Student: The site on the hydrogenase assembly chaperone HypC/HupF mixes aromatic and aliphatic side chains with charges of both signs. How does a binder cover the oily parts while accommodating the charges?

The target is: MCLAIPGKVKKIFNDRTAEIEIGGIIKNASLDLIPQVAVGDYVLLHAGFAIQVIDQKKALEIFRAWEGIID

The starting minibinder, 74 residues long, is: SEYEEALEKIENSDDPKEVAREEKEKLEELGGSSMAHTKVGFMMELIIDAEDEELAKEATELLIRVLRRVVRNQ

Modelled complex:
Amino acid sequence: MCLAIPGKVKKIFNDRTAEIEIGGIIKNASLDLIPQVAVGDYVLLHAGFAIQVIDQKKALEIFRAWEGIID
Amino acid sequence: SEYEEALEKIENSDDPKEVAREEKEKLEELGGSSMAHTKVGFMMELIIDAEDEELAKEATELLIRVLRRVVRNQ
Repeated sequence: MCLAIPGKVKKIFNDRTAEIEIGGIIKNASLDLIPQVAVGDYVLLHAGFAIQVIDQKKALEIFRAWEGIID
Repeated sequence: SEYEEALEKIENSDDPKEVAREEKEKLEELGGSSMAHTKVGFMMELIIDAEDEELAKEATELLIRVLRRVVRNQ
């Protein structure tokens, strides 16, 4: 099972892709599913797509749930 | 290990944002994409970006718990 992973938008390109920072690692993701997103936003990533914009409090809540599933 | 060092620093610091910045930079220099690296690095980013003191404190507490688990599993 693959959980959605929170990350921070670092850079947005003209082709609707973005560099997302996840723990110091840069991953590319498509923004096609959430076109209203800006650099500095937190997003949830799934299967190479950003699927939801979230705020810092939500990101913490998601990571707290991750802590319970670690491994 | 770098995780043990990060844990000691964050547990003993009055300035979690500064420690998070320093330790995140160290993780980036080492590289890697393990689940531990990703979880720890993301929590450090959240501490750095926290908009208020309460959020920063909550994120710091969670980072400490995560680091303890990572160290235990090594």

Tutor: It meets the site mainly with its third and fourth helices, and we can compare each variant with the working design, the best one so far. All the structures here are computed models, and the binding outcomes are predictions drawn from them, not measurements.

Student: Take L46->A + D49->H. Binder L46 rests on target Y42, A59 and L60, while binder D49 pairs with target K8 and hydrogen-bonds to Y42 and Q56.

Tutor: Predicted binding is greatly reduced, and no reliable pose emerges. Shrinking a hydrophobic contact and removing a salt bridge could both contribute.

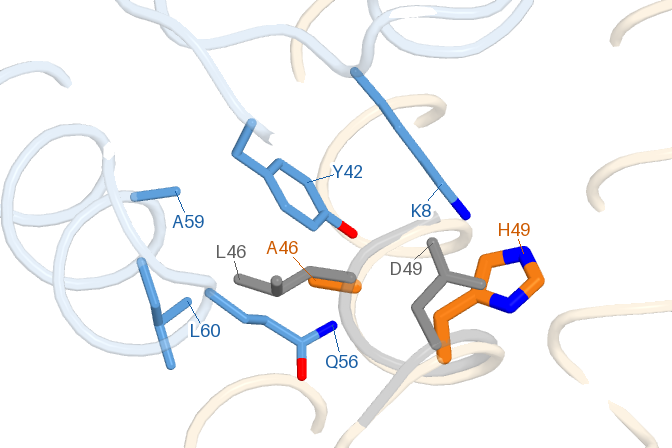
L46->A + D49->H near target K8, Y42 and L60, with old side chains gray, new ones orange and target residues blue. Each close-up shows one of several predicted models, with close polar atoms joined by dashes; the text counts only contacts that most of the models share.

Student: What about F42->Y + E58->F? Binder F42 touches target P6, Y42 and F63, and binder E58 forms a salt bridge with target R64.

Tutor: The pair is predicted to be very harmful, leaving the binder's placement uncertain. The added hydroxyl may suit its nonpolar surroundings poorly, and phenylalanine cannot replace the charge pair.

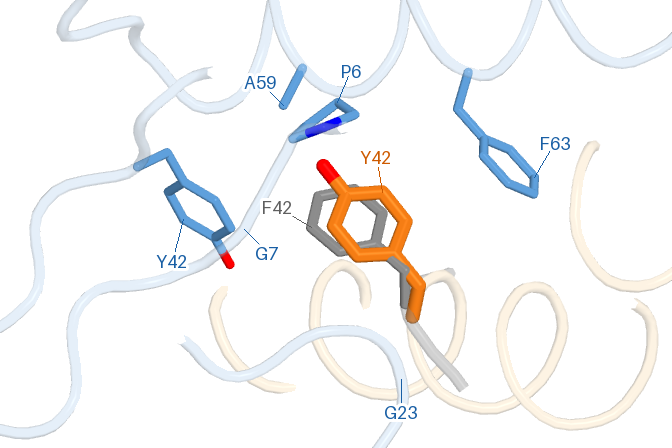
Binder F42->Y beside target P6, Y42 and F63.

Student: And E51->S + L55->S? Both original residues touch target Q56, and the leucine also meets target L60.

Tutor: Computed binding goes down. There is no dependable pose to inspect, but serine probably covers less of the target helix than leucine does.

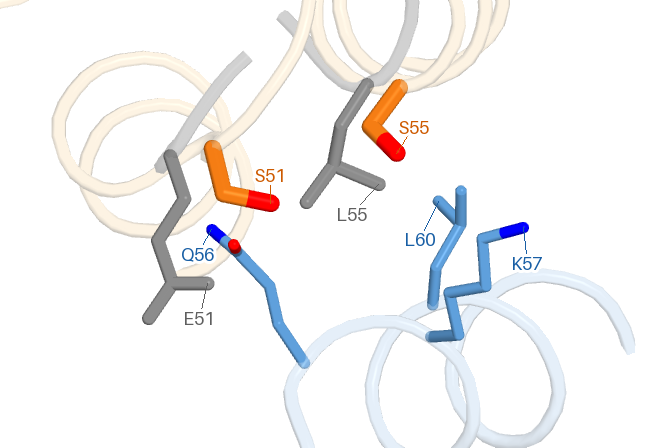
E51->S + L55->S near target Q56, K57 and L60.

Student: Binder F42 and M43 both lean on target F63. What does F42->S + M43->K do?

Tutor: It is predicted to impair binding severely, and the complex has no settled arrangement. A small polar group and a charge are plausibly poor partners for an aromatic ring.

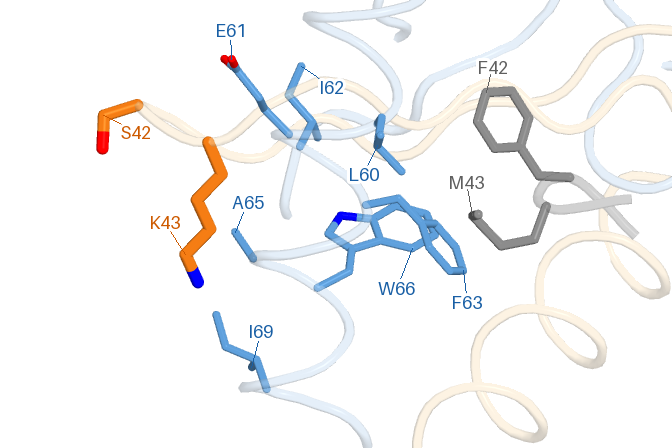
F42->S + M43->K laid onto the working design's pose, near target L60, F63 and W66.

Student: How about G41->T + L46->I? The glycine just grazes target G23, and the leucine lies against target Y42, A59 and L60.

Tutor: Computed binding goes down sharply, with no trustworthy pose. Both new side chains branch close to the backbone, which might disturb the helix or its fit, but neither can be blamed alone.

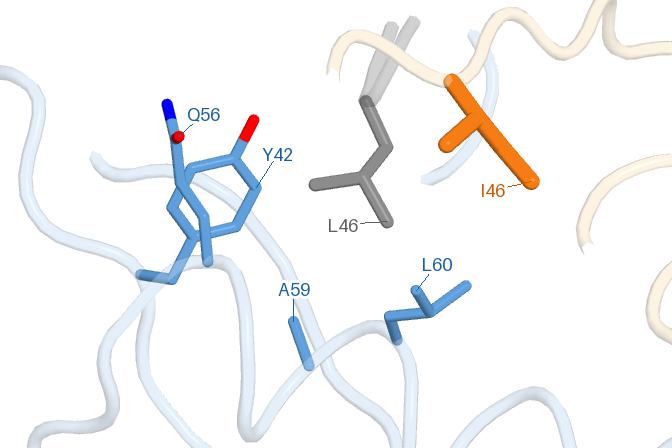
L46->I laid onto the working design's pose, beside target Y42, A59 and L60.

Student: In L55->A + V66->W, the leucine starts against target Q56 and L60, and the valine against target E67. What happens?

Tutor: Predicted binding is reduced, and the new contacts are uncertain. Alanine may leave a gap, or tryptophan may crowd its neighbors.

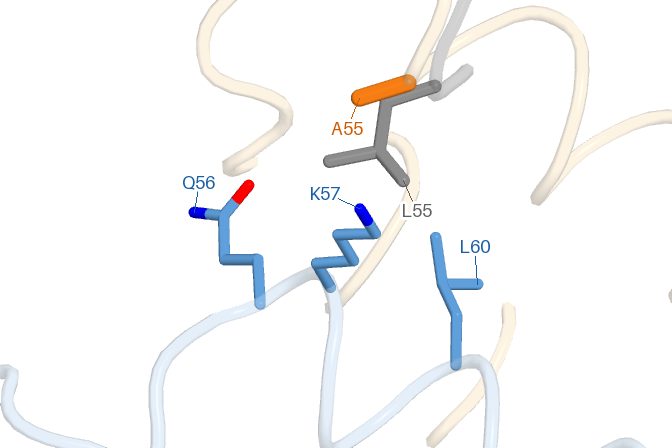
L55->A beside target Q56, K57 and L60.

Student: What of T38->Q + L46->H? The threonine touches target I22, and the leucine again sits on target Y42, A59 and L60.

Tutor: This variant is predicted to be harmful. Without a clear pose, I can only suggest that histidine is too polar or differently shaped for that patch; glutamine may contribute too.

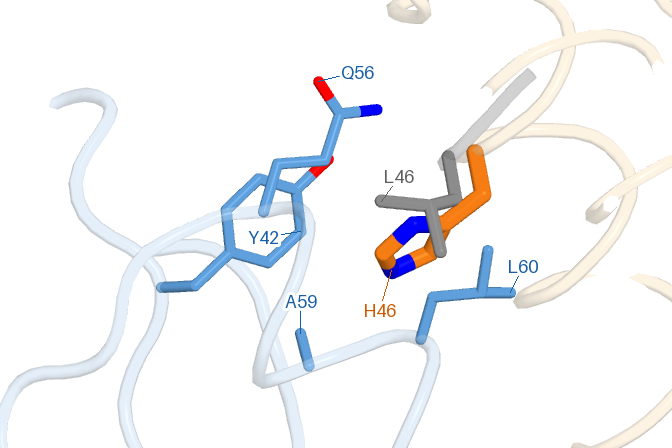
L46->H near target Y42, Q56, A59 and L60.

Student: Binder N73 has no lasting contact with the target. What does N73->R change?

Tutor: Predicted binding is essentially unchanged. Arginine finds no steady partner either, so the starting sequence remains the working design.

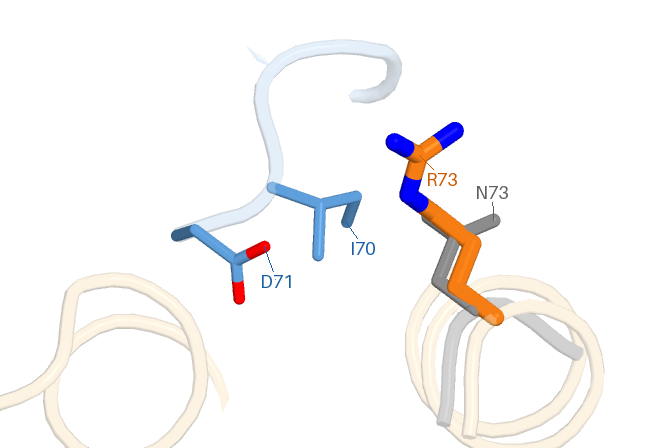
N73->R with target I70 and D71.

Student: Consider M43->L + E45->F. The methionine touches target F63, while the glutamate pairs with target K8 but lies near the negative target E21.

Tutor: The pair is predicted to be harmless, with no gain, and is not kept. Leucine still meets target F63, and phenylalanine covers target K8, E21 and Y42. New packing and relief from repulsion may offset the lost salt bridge.

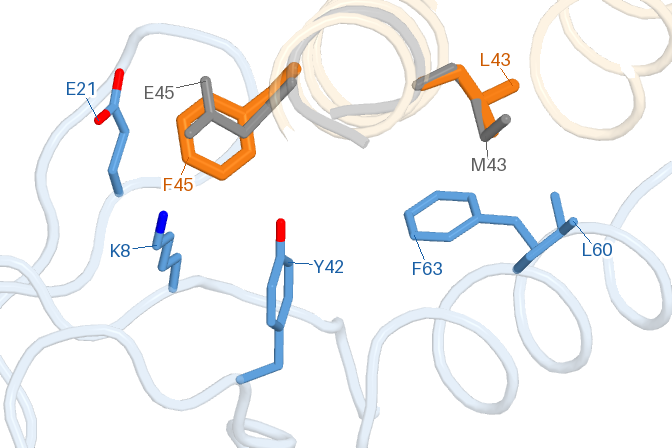
M43->L + E45->F among target K8, E21, Y42 and F63.

Student: And K24->S + R65->E? The originals form salt bridges with target E21 and E67, respectively.

Tutor: Computed binding stays about level, so the working design stands. Serine makes no steady contact, glutamate touches target I69, and binder L62 gains target L60. Those bridges seem dispensable, or the new contacts compensate.

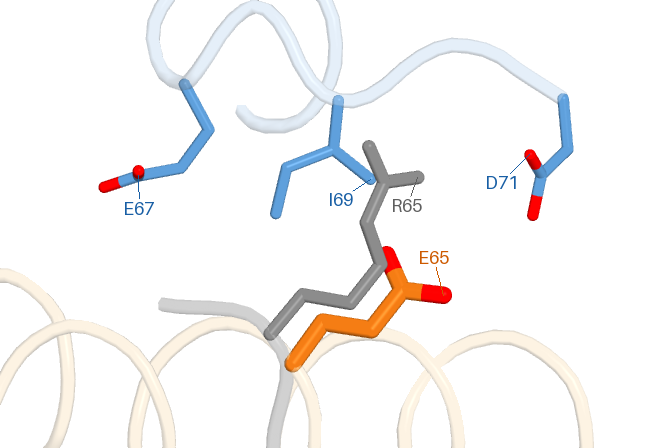
R65->E near target E67, I69 and D71.

Student: What about K39->L + F42->M? The lysine lies against target F63, and the phenylalanine against target P6, Y42 and F63.

Tutor: This is predicted to improve binding, and it becomes the working design. Leucine reaches target F63, W66 and I70, while methionine meets target G7, I22, G23 and F63. Binder M35 also picks up target I69. Leucine probably suits this oily patch better than a charged residue, and flexible methionine may follow the surface better than a ring, though their effects cannot be separated.

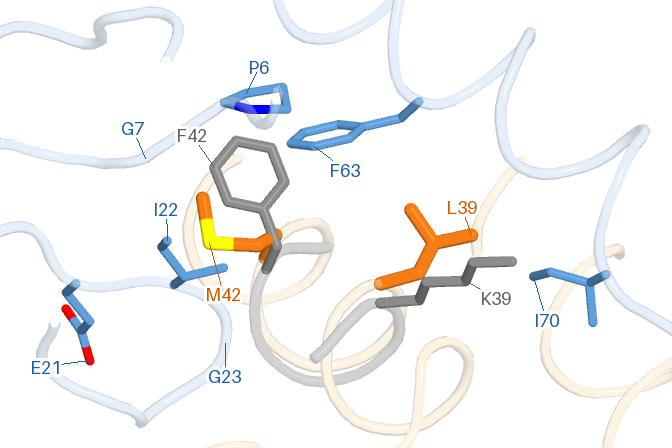
K39->L + F42->M among target I22, G23, F63 and I70.

Student: From there, what does G41->I + R69->K do? The glycine skims target G23. The arginine now hydrogen-bonds to the target E67 backbone, touches I70 and pairs with D71.

Tutor: Computed binding goes up, and both swaps are carried forward. Isoleucine settles on target G23. Lysine hydrogen-bonds to the backbones of target E67 and I70 and forms a salt bridge with E67. Its ammonium group may suit the exposed carbonyls where the target helix ends, although isoleucine could share the credit.

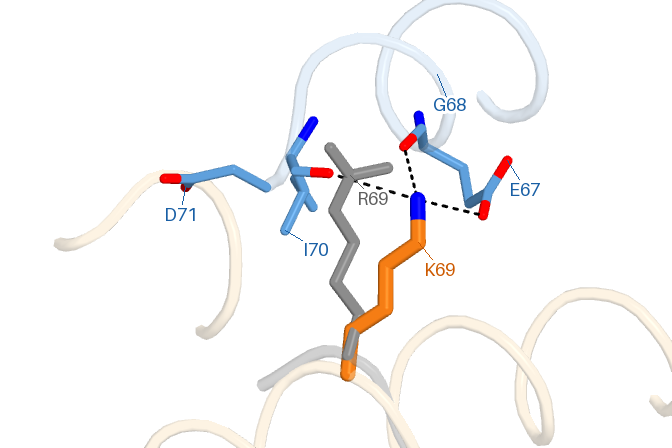
R69->K beside target E67, G68, I70 and D71.

Student: Binder L46 now contacts target Y42, Q56, L60 and F63. How does L46->R fare alone?

Tutor: It is predicted to be very harmful, and no convincing pose remains. Burying a long, charged side chain in this largely nonpolar patch is probably costly. Together with the alanine, isoleucine and histidine variants, this suggests a preference for leucine's shape and oiliness, though only arginine isolates the position.

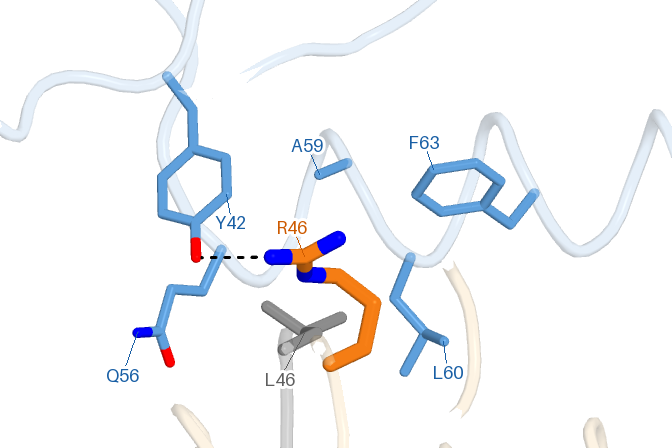
L46->R among target Y42, Q56, L60 and F63.

Student: What of E51->K + R65->E? The glutamate has a backbone hydrogen bond with target Q56, and the arginine pairs with target E67.

Tutor: Predicted binding is about unchanged, and neither swap is kept. The backbone bond survives, presumably because it needs no particular side chain. Binder E65 sits near the like charge of target E67, yet binder K69 gains packing there, which may compensate.

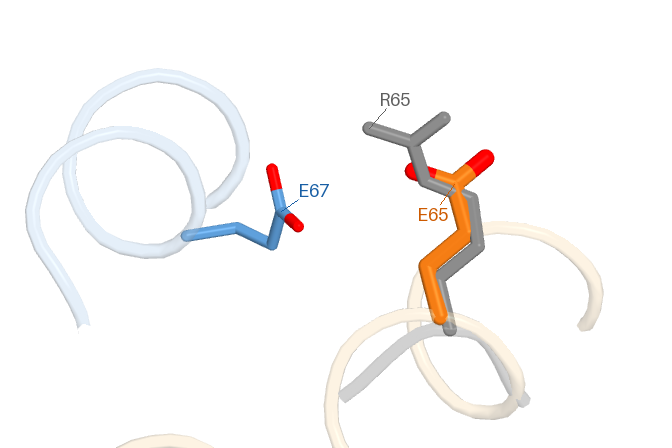
R65->E beside target E67.

Student: And I41->G + E45->Q? The isoleucine rests on target G23, and the glutamate pairs with target K8 near E21.

Tutor: The combination is predicted to be neutral, so the working design stays. Glycine hardly reaches target G23, and glutamine touches target K8 with neither the bridge nor the repulsion. Either isoleucine adds little or the swaps offset each other.

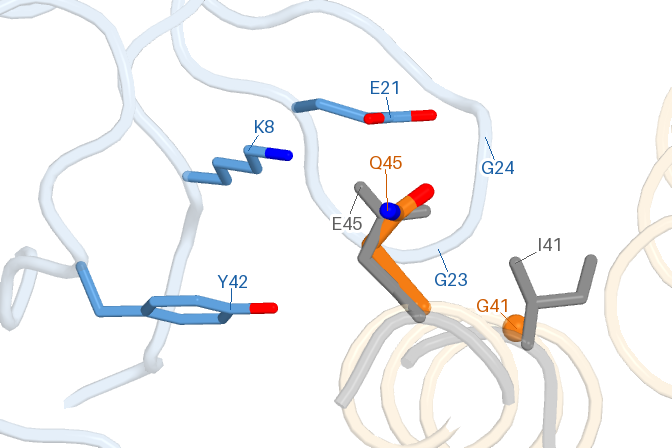
I41->G + E45->Q near target K8, E21 and G23.

Student: What happens with R65->V, given that arginine's salt bridge to target E67?

Tutor: It is predicted to be harmless but brings no advantage, and is not adopted. Valine simply lies against target E67, again suggesting that this bridge matters little.

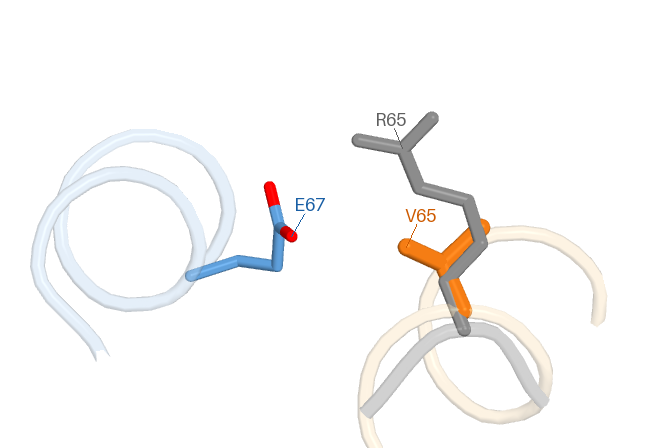
R65->V next to target E67.

Student: How about D49->K? The aspartate pairs with target K8, hydrogen-bonds to Y42 and has a backbone hydrogen bond with Q56.

Tutor: Predicted binding is reduced. Only the backbone bond remains, the lysine faces the positive target K8, and binder E45 loses its packing there. Turning attraction into repulsion probably contributes, along with losing the bond to target Y42.

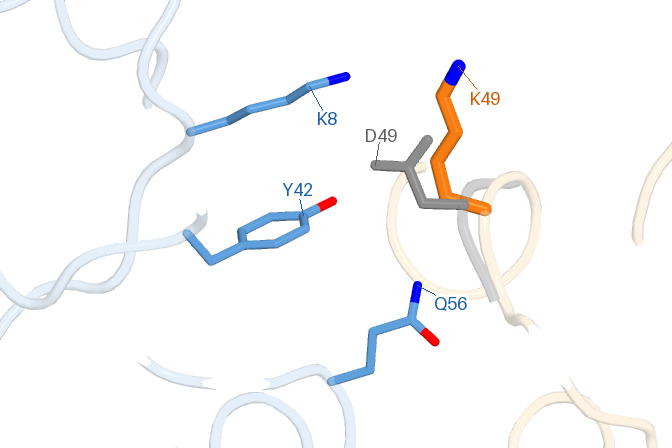
D49->K beside target K8, Y42 and Q56.

Student: And I41->Y + D49->N, starting from those same aspartate contacts and the isoleucine on target G23?

Tutor: That pair is predicted to impair binding. Tyrosine hydrogen-bonds to target E21 and covers G23 and G24, but asparagine keeps only the backbone bond with target Q56. As with lysine, the missing links to target K8 and Y42 are a likely cause, though tyrosine's share is unknown.

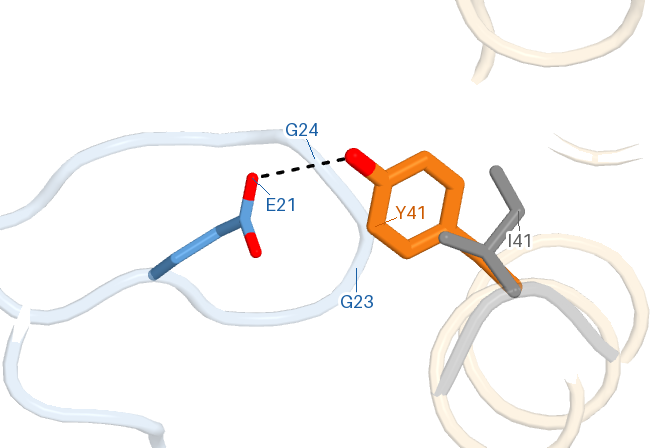
I41->Y near target E21, G23 and G24.

Student: What does E45->M do? The glutamate still pairs with target K8 while sitting close to target E21.

Tutor: The swap is predicted to be helpful and joins the working design. Methionine spreads across target K8, E21 and Y42, while binder T38 loses contact with target I22. Nonpolar packing without repulsion may outweigh the salt bridge. Glutamine covers less, and phenylalanine reaches the same residues without a gain, so flexibility may matter, but both come with a second swap.

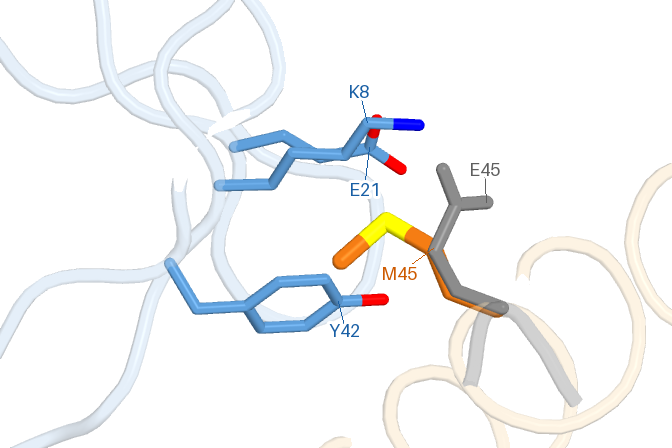
E45->M among target K8, E21 and Y42.

Student: Which design ranks highest overall?

Tutor: The one carrying K39->L + G41->I + F42->M + E45->M + R69->K. Its predicted binding is greatly improved over the start, and its interface is modeled with confidence.

Its sequence is: SEYEEALEKIENSDDPKEVAREEKEKLEELGGSSMAHTLVIMMMMLIIDAEDEELAKEATELLIRVLRKVVRNQ

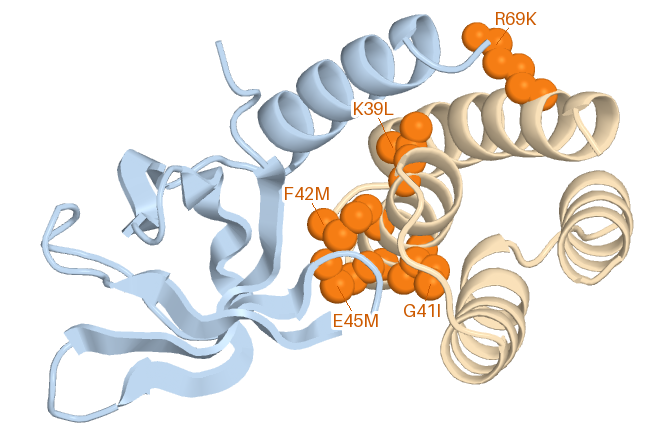
The whole final complex, with the target pale blue, the binder pale orange and side chains that differ from the start as orange spheres.

Student: So what does this target want from a binder?

Tutor: The predictions favor a nonpolar face on the binder's third helix: leucines at 39 and 46 and methionine at 42 around target F63, with another methionine at 45 across target K8, E21 and Y42. Beside that face they favor aspartate at 49, linking to target K8 and Y42. On the fourth helix, they support leucine at 55 against target L60 and lysine at 69 by the backbone of target E67 and I70. The evidence is cleanest for binder positions 45, 46 and 49, since the others change only in pairs.

Binder positions 65 and 73 appear tolerant. The predictions argue against replacing binder L46, removing the negative charge at 49, shrinking 55, or putting polar side chains at 42 and 43.